Fitting a nanobody to a bacterial acyl-CoA thioesterase

The patch of bacterial acyl-CoA thioesterase covered by this nanobody had three main parts: a beta strand near the N terminus, a neighboring helix, and the C-terminal helix with its short tail. Together they offered exposed backbone, hydrophobic side chains and scattered charges. All structures and outcomes here were computed rather than measured, with each mutation judged by how a structure prediction model rated the interface.

The target sequence was: MQNRKLVIQMELPIQAYDIDAMGIVSNLVYVRWFEDLRMEFLNATYSLTEMMKSNITPILMRTEVDYRKPLTIFDKPIGRCWLVESGNSSWEMAFEIKSGDKLYCKGIQKGCFFDLEKKKVTRIPQQLISAIDRLIEP

The starting nanobody, numbered sequentially rather than by an antibody scheme, was: EVQLVESGGGLVQPGGSLRLSCAASGGTISDDRVGWFRQAPGKEREFVAAIFTSKGVTAYADSVKGRFTISADNSKNTAYLQMNSLKPEDTAVYYCAKMNNKRYTDWGQGTLVTVSS

Structure prediction before any mutation:
Amino acid sequence: MQNRKLVIQMELPIQAYDIDAMGIVSNLVYVRWFEDLRMEFLNATYSLTEMMKSNITPILMRTEVDYRKPLTIFDKPIGRCWLVESGNSSWEMAFEIKSGDKLYCKGIQKGCFFDLEKKKVTRIPQQLISAIDRLIEP
Amino acid sequence: EVQLVESGGGLVQPGGSLRLSCAASGGTISDDRVGWFRQAPGKEREFVAAIFTSKGVTAYADSVKGRFTISADNSKNTAYLQMNSLKPEDTAVYYCAKMNNKRYTDWGQGTLVTVSS
Repeated sequence: MQNRKLVIQMELPIQAYDIDAMGIVSNLVYVRWFEDLRMEFLNATYSLTEMMKSNITPILMRTEVDYRKPLTIFDKPIGRCWLVESGNSSWEMAFEIKSGDKLYCKGIQKGCFFDLEKKKVTRIPQQLISAIDRLIEP
Repeated sequence: EVQLVESGGGLVQPGGSLRLSCAASGGTISDDRVGWFRQAPGKEREFVAAIFTSKGVTAYADSVKGRFTISADNSKNTAYLQMNSLKPEDTAVYYCAKMNNKRYTDWGQGTLVTVSS
């Protein structure tokens, strides 16, 4: 399996309801942002809805979060994610959340691909690999 | 067919910055993917960055993440590549391209960026 050097980046708006009792972004919000970033990676390559029409879905198995600096309602963070390594049937994505030059959070999510008809772990979809190639090949 | 013209290339010292522009005519870049590629002497053309104009979502090669920023101004029909913290390894001819039917089919002529002390 080839590792793809594609980094998806987006702004992560902060809403009042994202703020916890201490006046900072709730820890759970970061995990939601990781999912948002992962969905945009798929939307740019092989969307979740297209994948599911082929009876395949990614399954999230592990999330690791390193909370470095707190964010407040006044911050305008940028999220980034990229595929770090994938095996025959597994995937791993890395995440960074930054504002300016400062790193506020980083993380890793790991999972596999699941065949909904056969009800078992399956190989990484070729459509995903091909779509990443088309985006980065001239 | 969209015509793309790159500008903003030049000579810059390591650690410096440049902003490249990609002006489009004969069609729009809104609702499309626009990308930047580069080709160093003796090397194959490689992906640098892309923007998905409908949501402003951007994508970057790992080698430039955190240093380069792609953007677009749809009112000016122009895409930009802000290049910061430039390294000698960034020396290349930079091309912008527009994707049609999931393939990059419209290309500019290129603009040369040289990073040297």

In the starting model, Thr58 in the nanobody's CDR2 and Tyr60 in its framework paired backbone to backbone with target Gln9 and Val7. Framework residues Phe37, Arg45, Phe47 and Trp107 gathered around the target's C-terminal end, while Phe52, Met99 and Tyr104 from the binding loops met target Leu135. Each mutant was compared with its parent, the best design up to that point.

The first mutant combined Lys55 to Tyr in CDR2 with Lys102 to Trp in CDR3, and was predicted to be severely damaging. In the parent, Lys55 formed a salt bridge with target Glu40, and Lys102 only grazed target Arg134. The model could not place the mutant reliably. Losing the charge pair was a plausible cause, but the two mutations could not be judged separately.

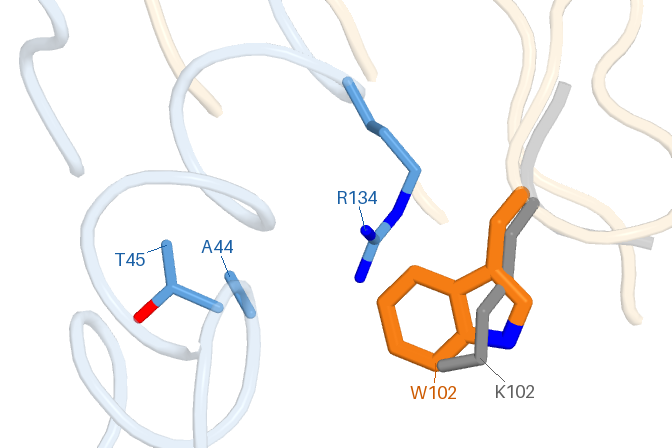
Lys102 to Trp, overlaid on the parent's pose near target Ala44, Thr45 and Arg134, with the old side chain gray, the new one orange and target residues blue. The close-ups each come from a single predicted structure, whose polar contacts are dashed; the text follows the consensus of the predictions, so the two can differ.

Ala50 to Ser, in CDR2, was expected to hurt. The alanine lay just within reach of target Leu135, and the serine version had no dependable binding geometry. A hydroxyl may have been less welcome than a plain methyl group beside that hydrophobic side chain.

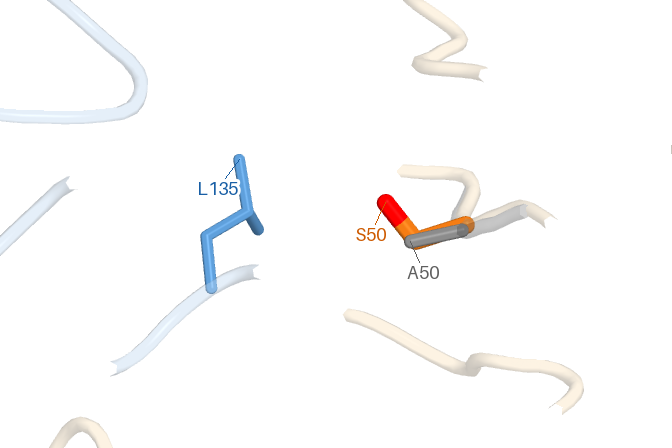
Ala50 to Ser beside target Leu135.

Thr28 to Ser in CDR1, together with Met99 to Arg in CDR3, was predicted to be advantageous. Position 28 had no lasting contact with the target in either form. Met99 had rested against target Leu135, whereas Arg99 donated a hydrogen bond to the backbone of target Arg134. That bond may have outweighed the cost of bringing two positive side chains close, although neither mutation was tested alone. Both were carried forward.

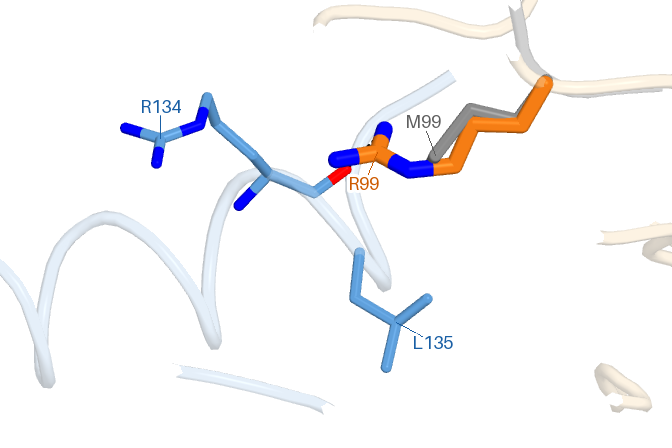
Met99 to Arg with target Arg134 and Leu135.

With Arg33 to Leu in CDR1, the nanobody was predicted to bind much more weakly. Arg33 had hydrogen bonded to the backbone of target Ala44, and the leucine leaned on target Leu135 instead. The result suggested that a long, positively charged side chain suited this spot better than a branched hydrophobic one.

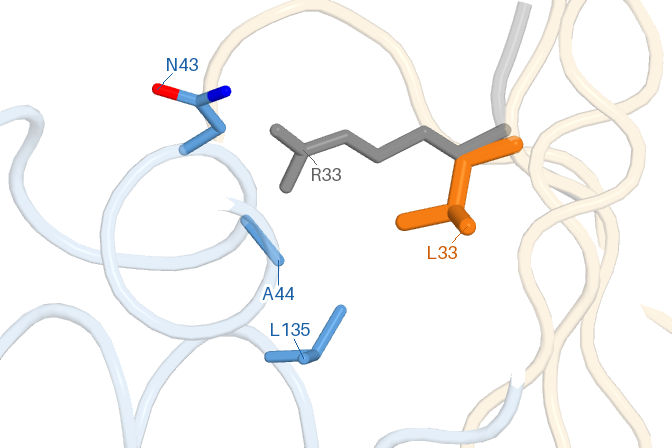
Arg33 to Leu among target Asn43, Ala44 and Leu135.

Val57 to Tyr, in CDR2, was predicted to destabilize the complex greatly. Valine had packed against target Glu40, right beside the stretch of binder that paired with the target's strand. The mutant gave no trustworthy arrangement to inspect, so crowding by the aromatic ring was only a possible explanation.

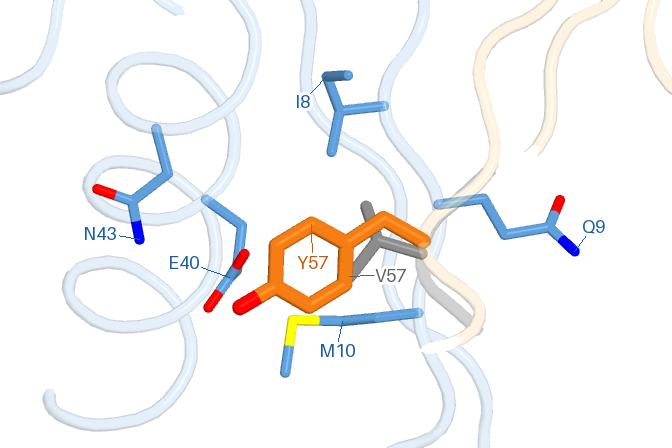
Val57 to Tyr, overlaid on the parent's pose, with target Ile8, Gln9, Met10, Glu40 and Asn43.

The next mutant paired Phe52 to Val in CDR2 with Arg99 to Glu, a combination predicted to be strongly deleterious. Phe52 had lain against target Ala44 and Leu135, and Arg99 had bonded to the backbone of target Arg134. Valine has less reach, and glutamate cannot donate that hydrogen bond, even though its charge might look attractive near an arginine. The mutant's placement was too uncertain to show which change mattered.

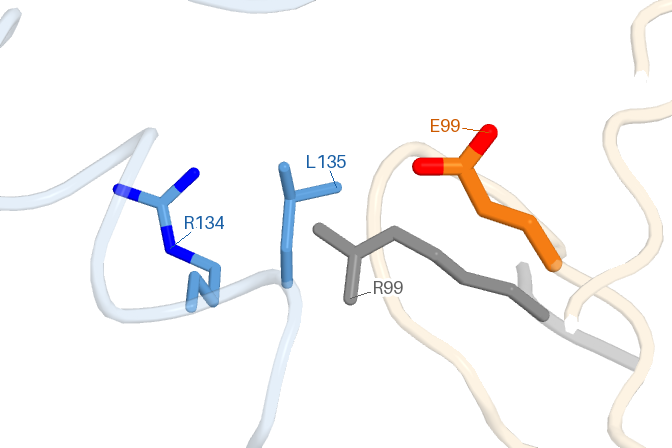
Arg99 to Glu near target Arg134 and Leu135.

Tyr104 to Phe, in CDR3, was expected to hurt badly. The tyrosine had donated a hydrogen bond to the backbone of target Leu135, and with phenylalanine the model found no convincing way to seat the nanobody. Since the mutation removed only a hydroxyl group, it pointed to that bond as an important anchor. Carbonyls at the end of a helix often lack partners within the helix, which leaves them available to a binder.

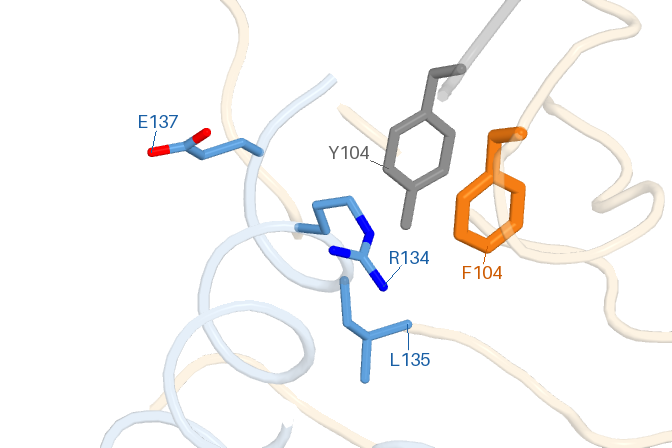
Tyr104 to Phe with target Arg134, Leu135 and Glu137.

On its own, Phe52 to Val was predicted to be highly damaging. The ring that had touched target Ala44 and Leu135 was gone, and the complex could not be modelled with confidence. This mutation was therefore enough to account for the earlier result with Glu99. It remained unclear whether the trouble lay in losing the ring or in introducing valine, whose branching restricts the backbone.

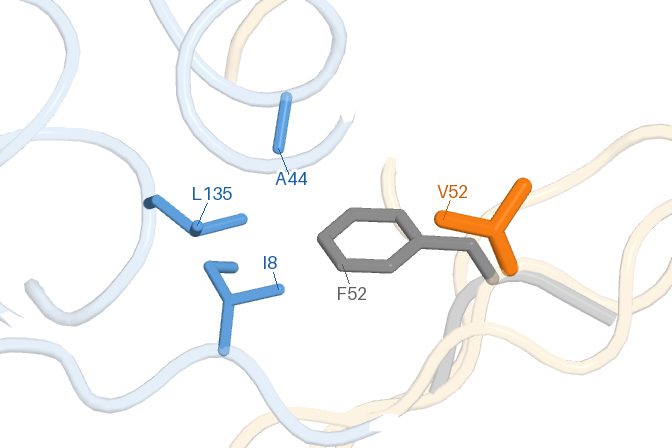
Phe52 to Val near target Ile8, Ala44 and Leu135.

With Tyr104 to Trp, the nanobody was predicted to bind much more tightly. Tryptophan kept the hydrogen bond to the backbone of target Leu135, which it can donate through its indole NH. Nearby, binder Lys102 gained a salt bridge with target Glu50. The larger ring may have settled CDR3 into a more favorable position while preserving the donor that phenylalanine lacked. This mutant became the parent.

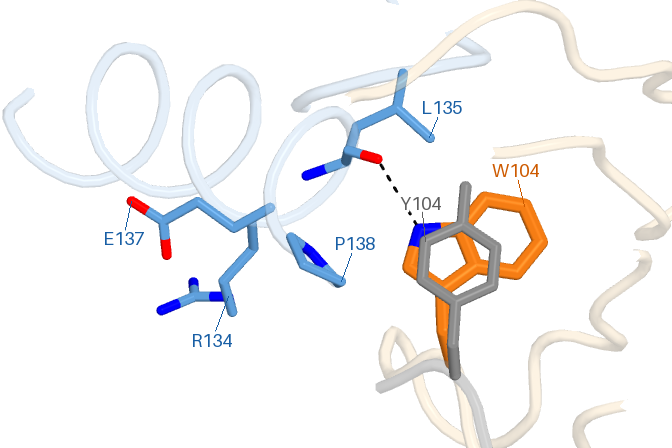
Tyr104 to Trp with target Arg134, Leu135, Glu137 and Pro138.

Val57 to Ser plus Arg99 to Gly was predicted to be deleterious. Serine stayed against target Glu40 and added a hydrogen bond to it, but glycine gave up the contact that Arg99 made with target Leu135 in this parent. Binder Lys102 lost its salt bridge to target Glu50, and binder Asp62 lost a backbone hydrogen bond with target Lys5. Target Arg4 now touched Asp62 and sat near the like charge of binder Lys65. The added hydrogen bond apparently did not offset these scattered changes.

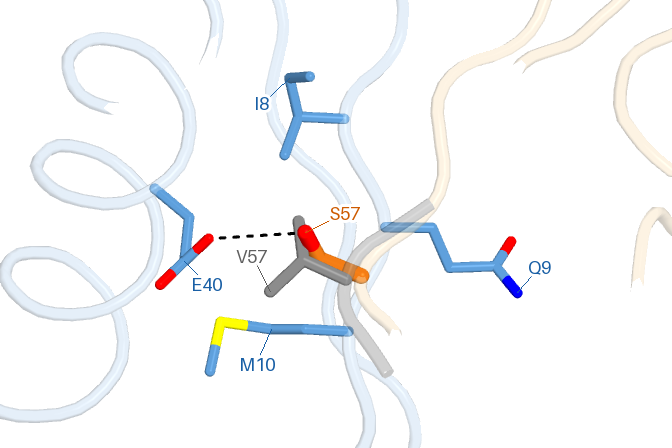
Val57 to Ser with target Ile8, Gln9, Met10 and Glu40.

Two CDR2 mutations, Phe52 to Asp and Thr58 to Gly, were together predicted to be beneficial. Phe52 had touched target Ala44, whereas Asp52 made no persistent contact. Gly58 kept the backbone pairing with target Gln9 but lost threonine's side-chain hydrogen bond, and binder Asp62 lost its backbone bond to target Lys5. In return, binder Lys55 recovered its salt bridge with target Glu40, absent in the parent, and binder Val57 reached target Met10. The contacts at the mutated sites did not explain the gain, though a resettling of CDR2 might. Both mutations passed into the new parent.

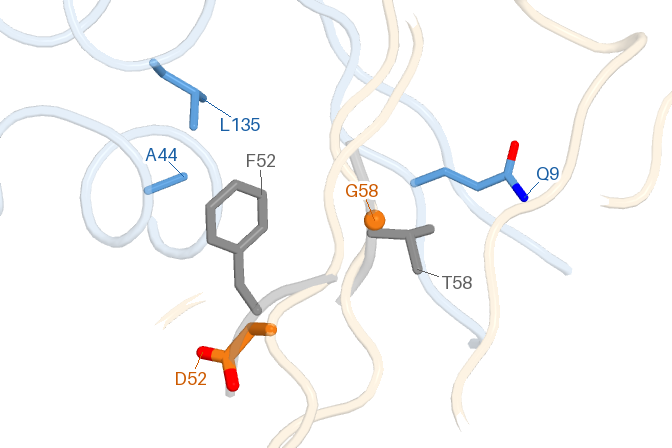
Thr58 to Gly and Phe52 to Asp with target Gln9, Ala44 and Leu135.

Combining Val57 to Tyr with Arg99 to Asp was predicted to destabilize the complex severely. Tyrosine kept valine's contacts with target Met10 and Glu40 and added Ile8 and Ala44, while Asp99 no longer engaged target Arg134 or Leu135. Binder Arg33 and Phe47 picked up contacts, but Phe37 came away from target Ile136 and Lys55 lost its salt bridge to target Glu40. The new packing seemed a poor trade for the interactions it replaced.

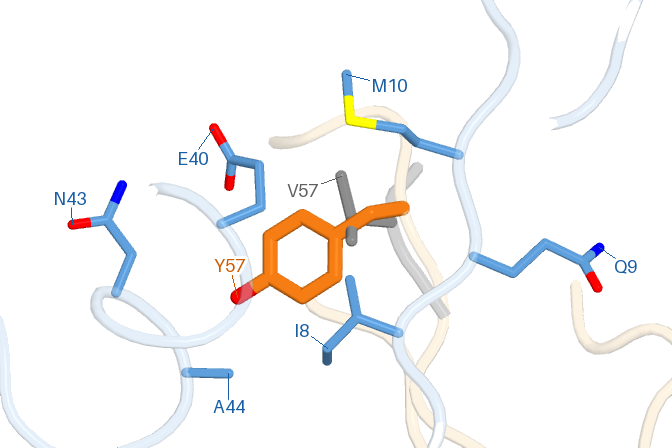
Val57 to Tyr among target Ile8, Gln9, Met10, Glu40, Asn43 and Ala44.

The single mutant Val57 to Trp was predicted to bind more weakly. Tryptophan touched target Ile8, Glu40 and Ala44 and hydrogen bonded to Glu40, while binder Arg33 gained a bond to the backbone of target Ala44. However, valine's contact with target Met10 disappeared, as did the salt bridge from binder Lys55. A bulky ring here may have competed with that lysine for access to target Glu40.

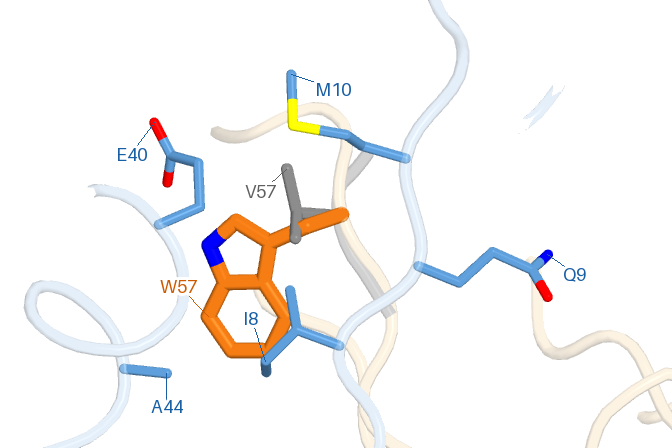
Val57 to Trp among target Ile8, Gln9, Met10, Glu40 and Ala44.

Gly58 to Ala with Arg99 to Lys was expected to hurt. Alanine preserved the backbone pairing with target Gln9, but lysine only brushed target Leu135, where arginine had packed against it. Binder Lys65 also lost contact with target Arg80. Either looser packing at position 99 or reduced backbone freedom at position 58 could have been responsible.

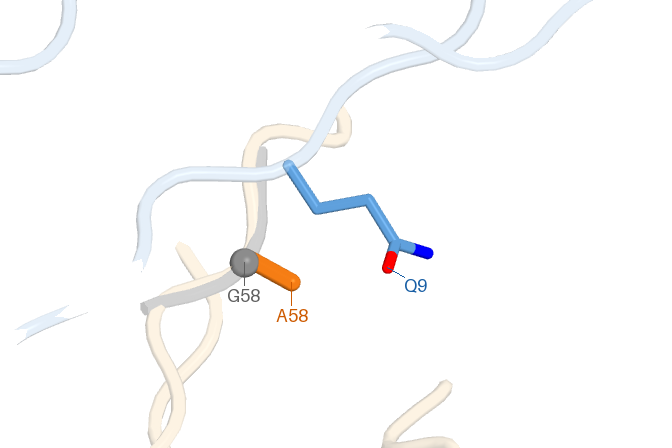
Gly58 to Ala beside target Gln9.

Ile29 to Val, in CDR1, was predicted to be neutral. Neither side chain made a consistent contact with the target, so trimming a methyl group presumably left the interface undisturbed. The parent was retained.

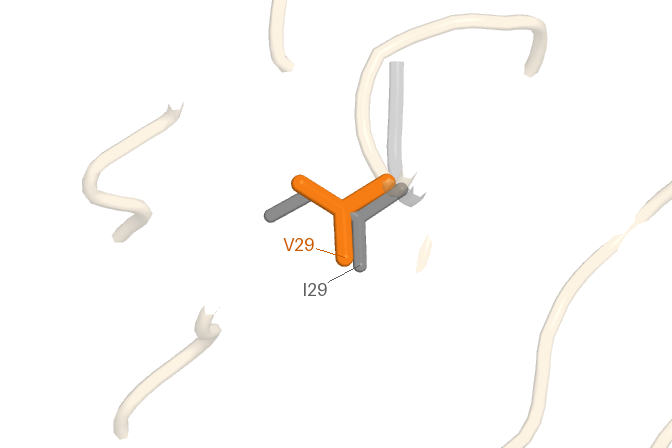
Ile29 to Val, with no target residue close enough to be drawn.

Arg33 to Lys was predicted to be tolerated, with no clear gain or loss. Arginine rested on target Ala44 in this parent, while lysine rested on target Leu135. Leucine had made that same contact in an earlier parent and fared far worse, suggesting that length or positive charge mattered more than the particular packing partner. Arg33 stayed.

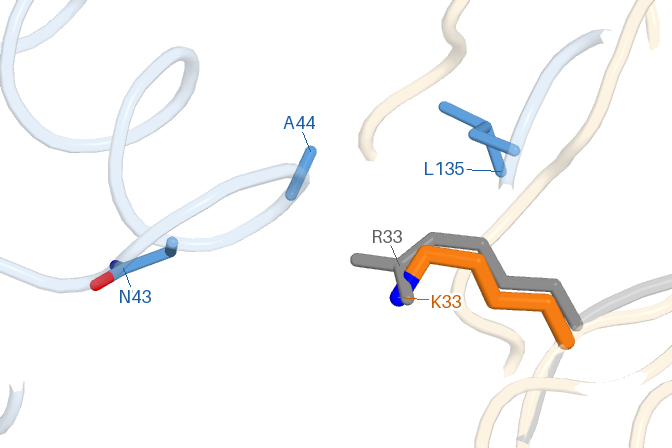
Arg33 to Lys among target Asn43, Ala44 and Leu135.

The best design overall carried Thr28 to Ser, Phe52 to Asp, Thr58 to Gly, Met99 to Arg and Tyr104 to Trp, and was predicted to bind much more tightly than the starting nanobody.

Its sequence was: EVQLVESGGGLVQPGGSLRLSCAASGGSISDDRVGWFRQAPGKEREFVAAIDTSKGVGAYADSVKGRFTISADNSKNTAYLQMNSLKPEDTAVYYCAKRNNKRWTDWGQGTLVTVSS

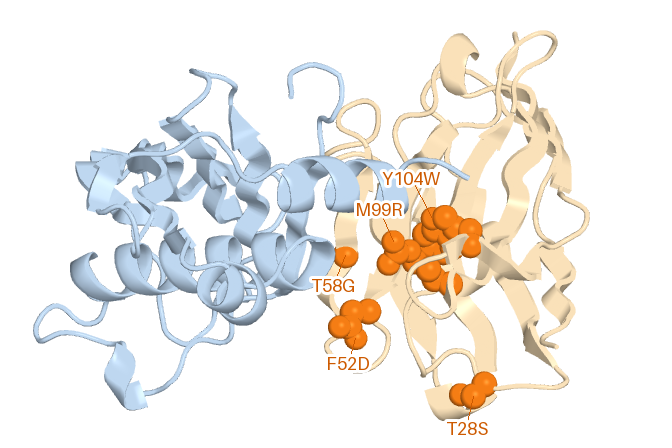
The whole final complex, with the target pale blue, the nanobody pale orange and the side chains that differ from the start as orange spheres.

The predictions favored a binder that held both the target's N-terminal strand and its C-terminal end. Binder positions 58 and 60 supplied backbone pairing with target Gln9 and Val7, while framework Phe37, Arg45, Phe47 and Trp107, none of which was varied, covered target Ile136 through Pro138. The clearest preference was at binder position 104, for an aromatic side chain able to donate a hydrogen bond to the backbone of target Leu135, with tryptophan well ahead of tyrosine.

Elsewhere on the binder, the predictions favored a compact valine at 57, arginine or lysine at 33, and lysines at 55 and 102 within reach of target Glu40 and Glu50. Arg99, Asp52 and Gly58 were also favored, though only on the evidence of paired mutations. The choices they argued against were phenylalanine at 104, large rings at 57, leucine at 33, serine at 50 and valine at 52. Extra contacts were not expected to help when they came at the expense of the existing salt bridges.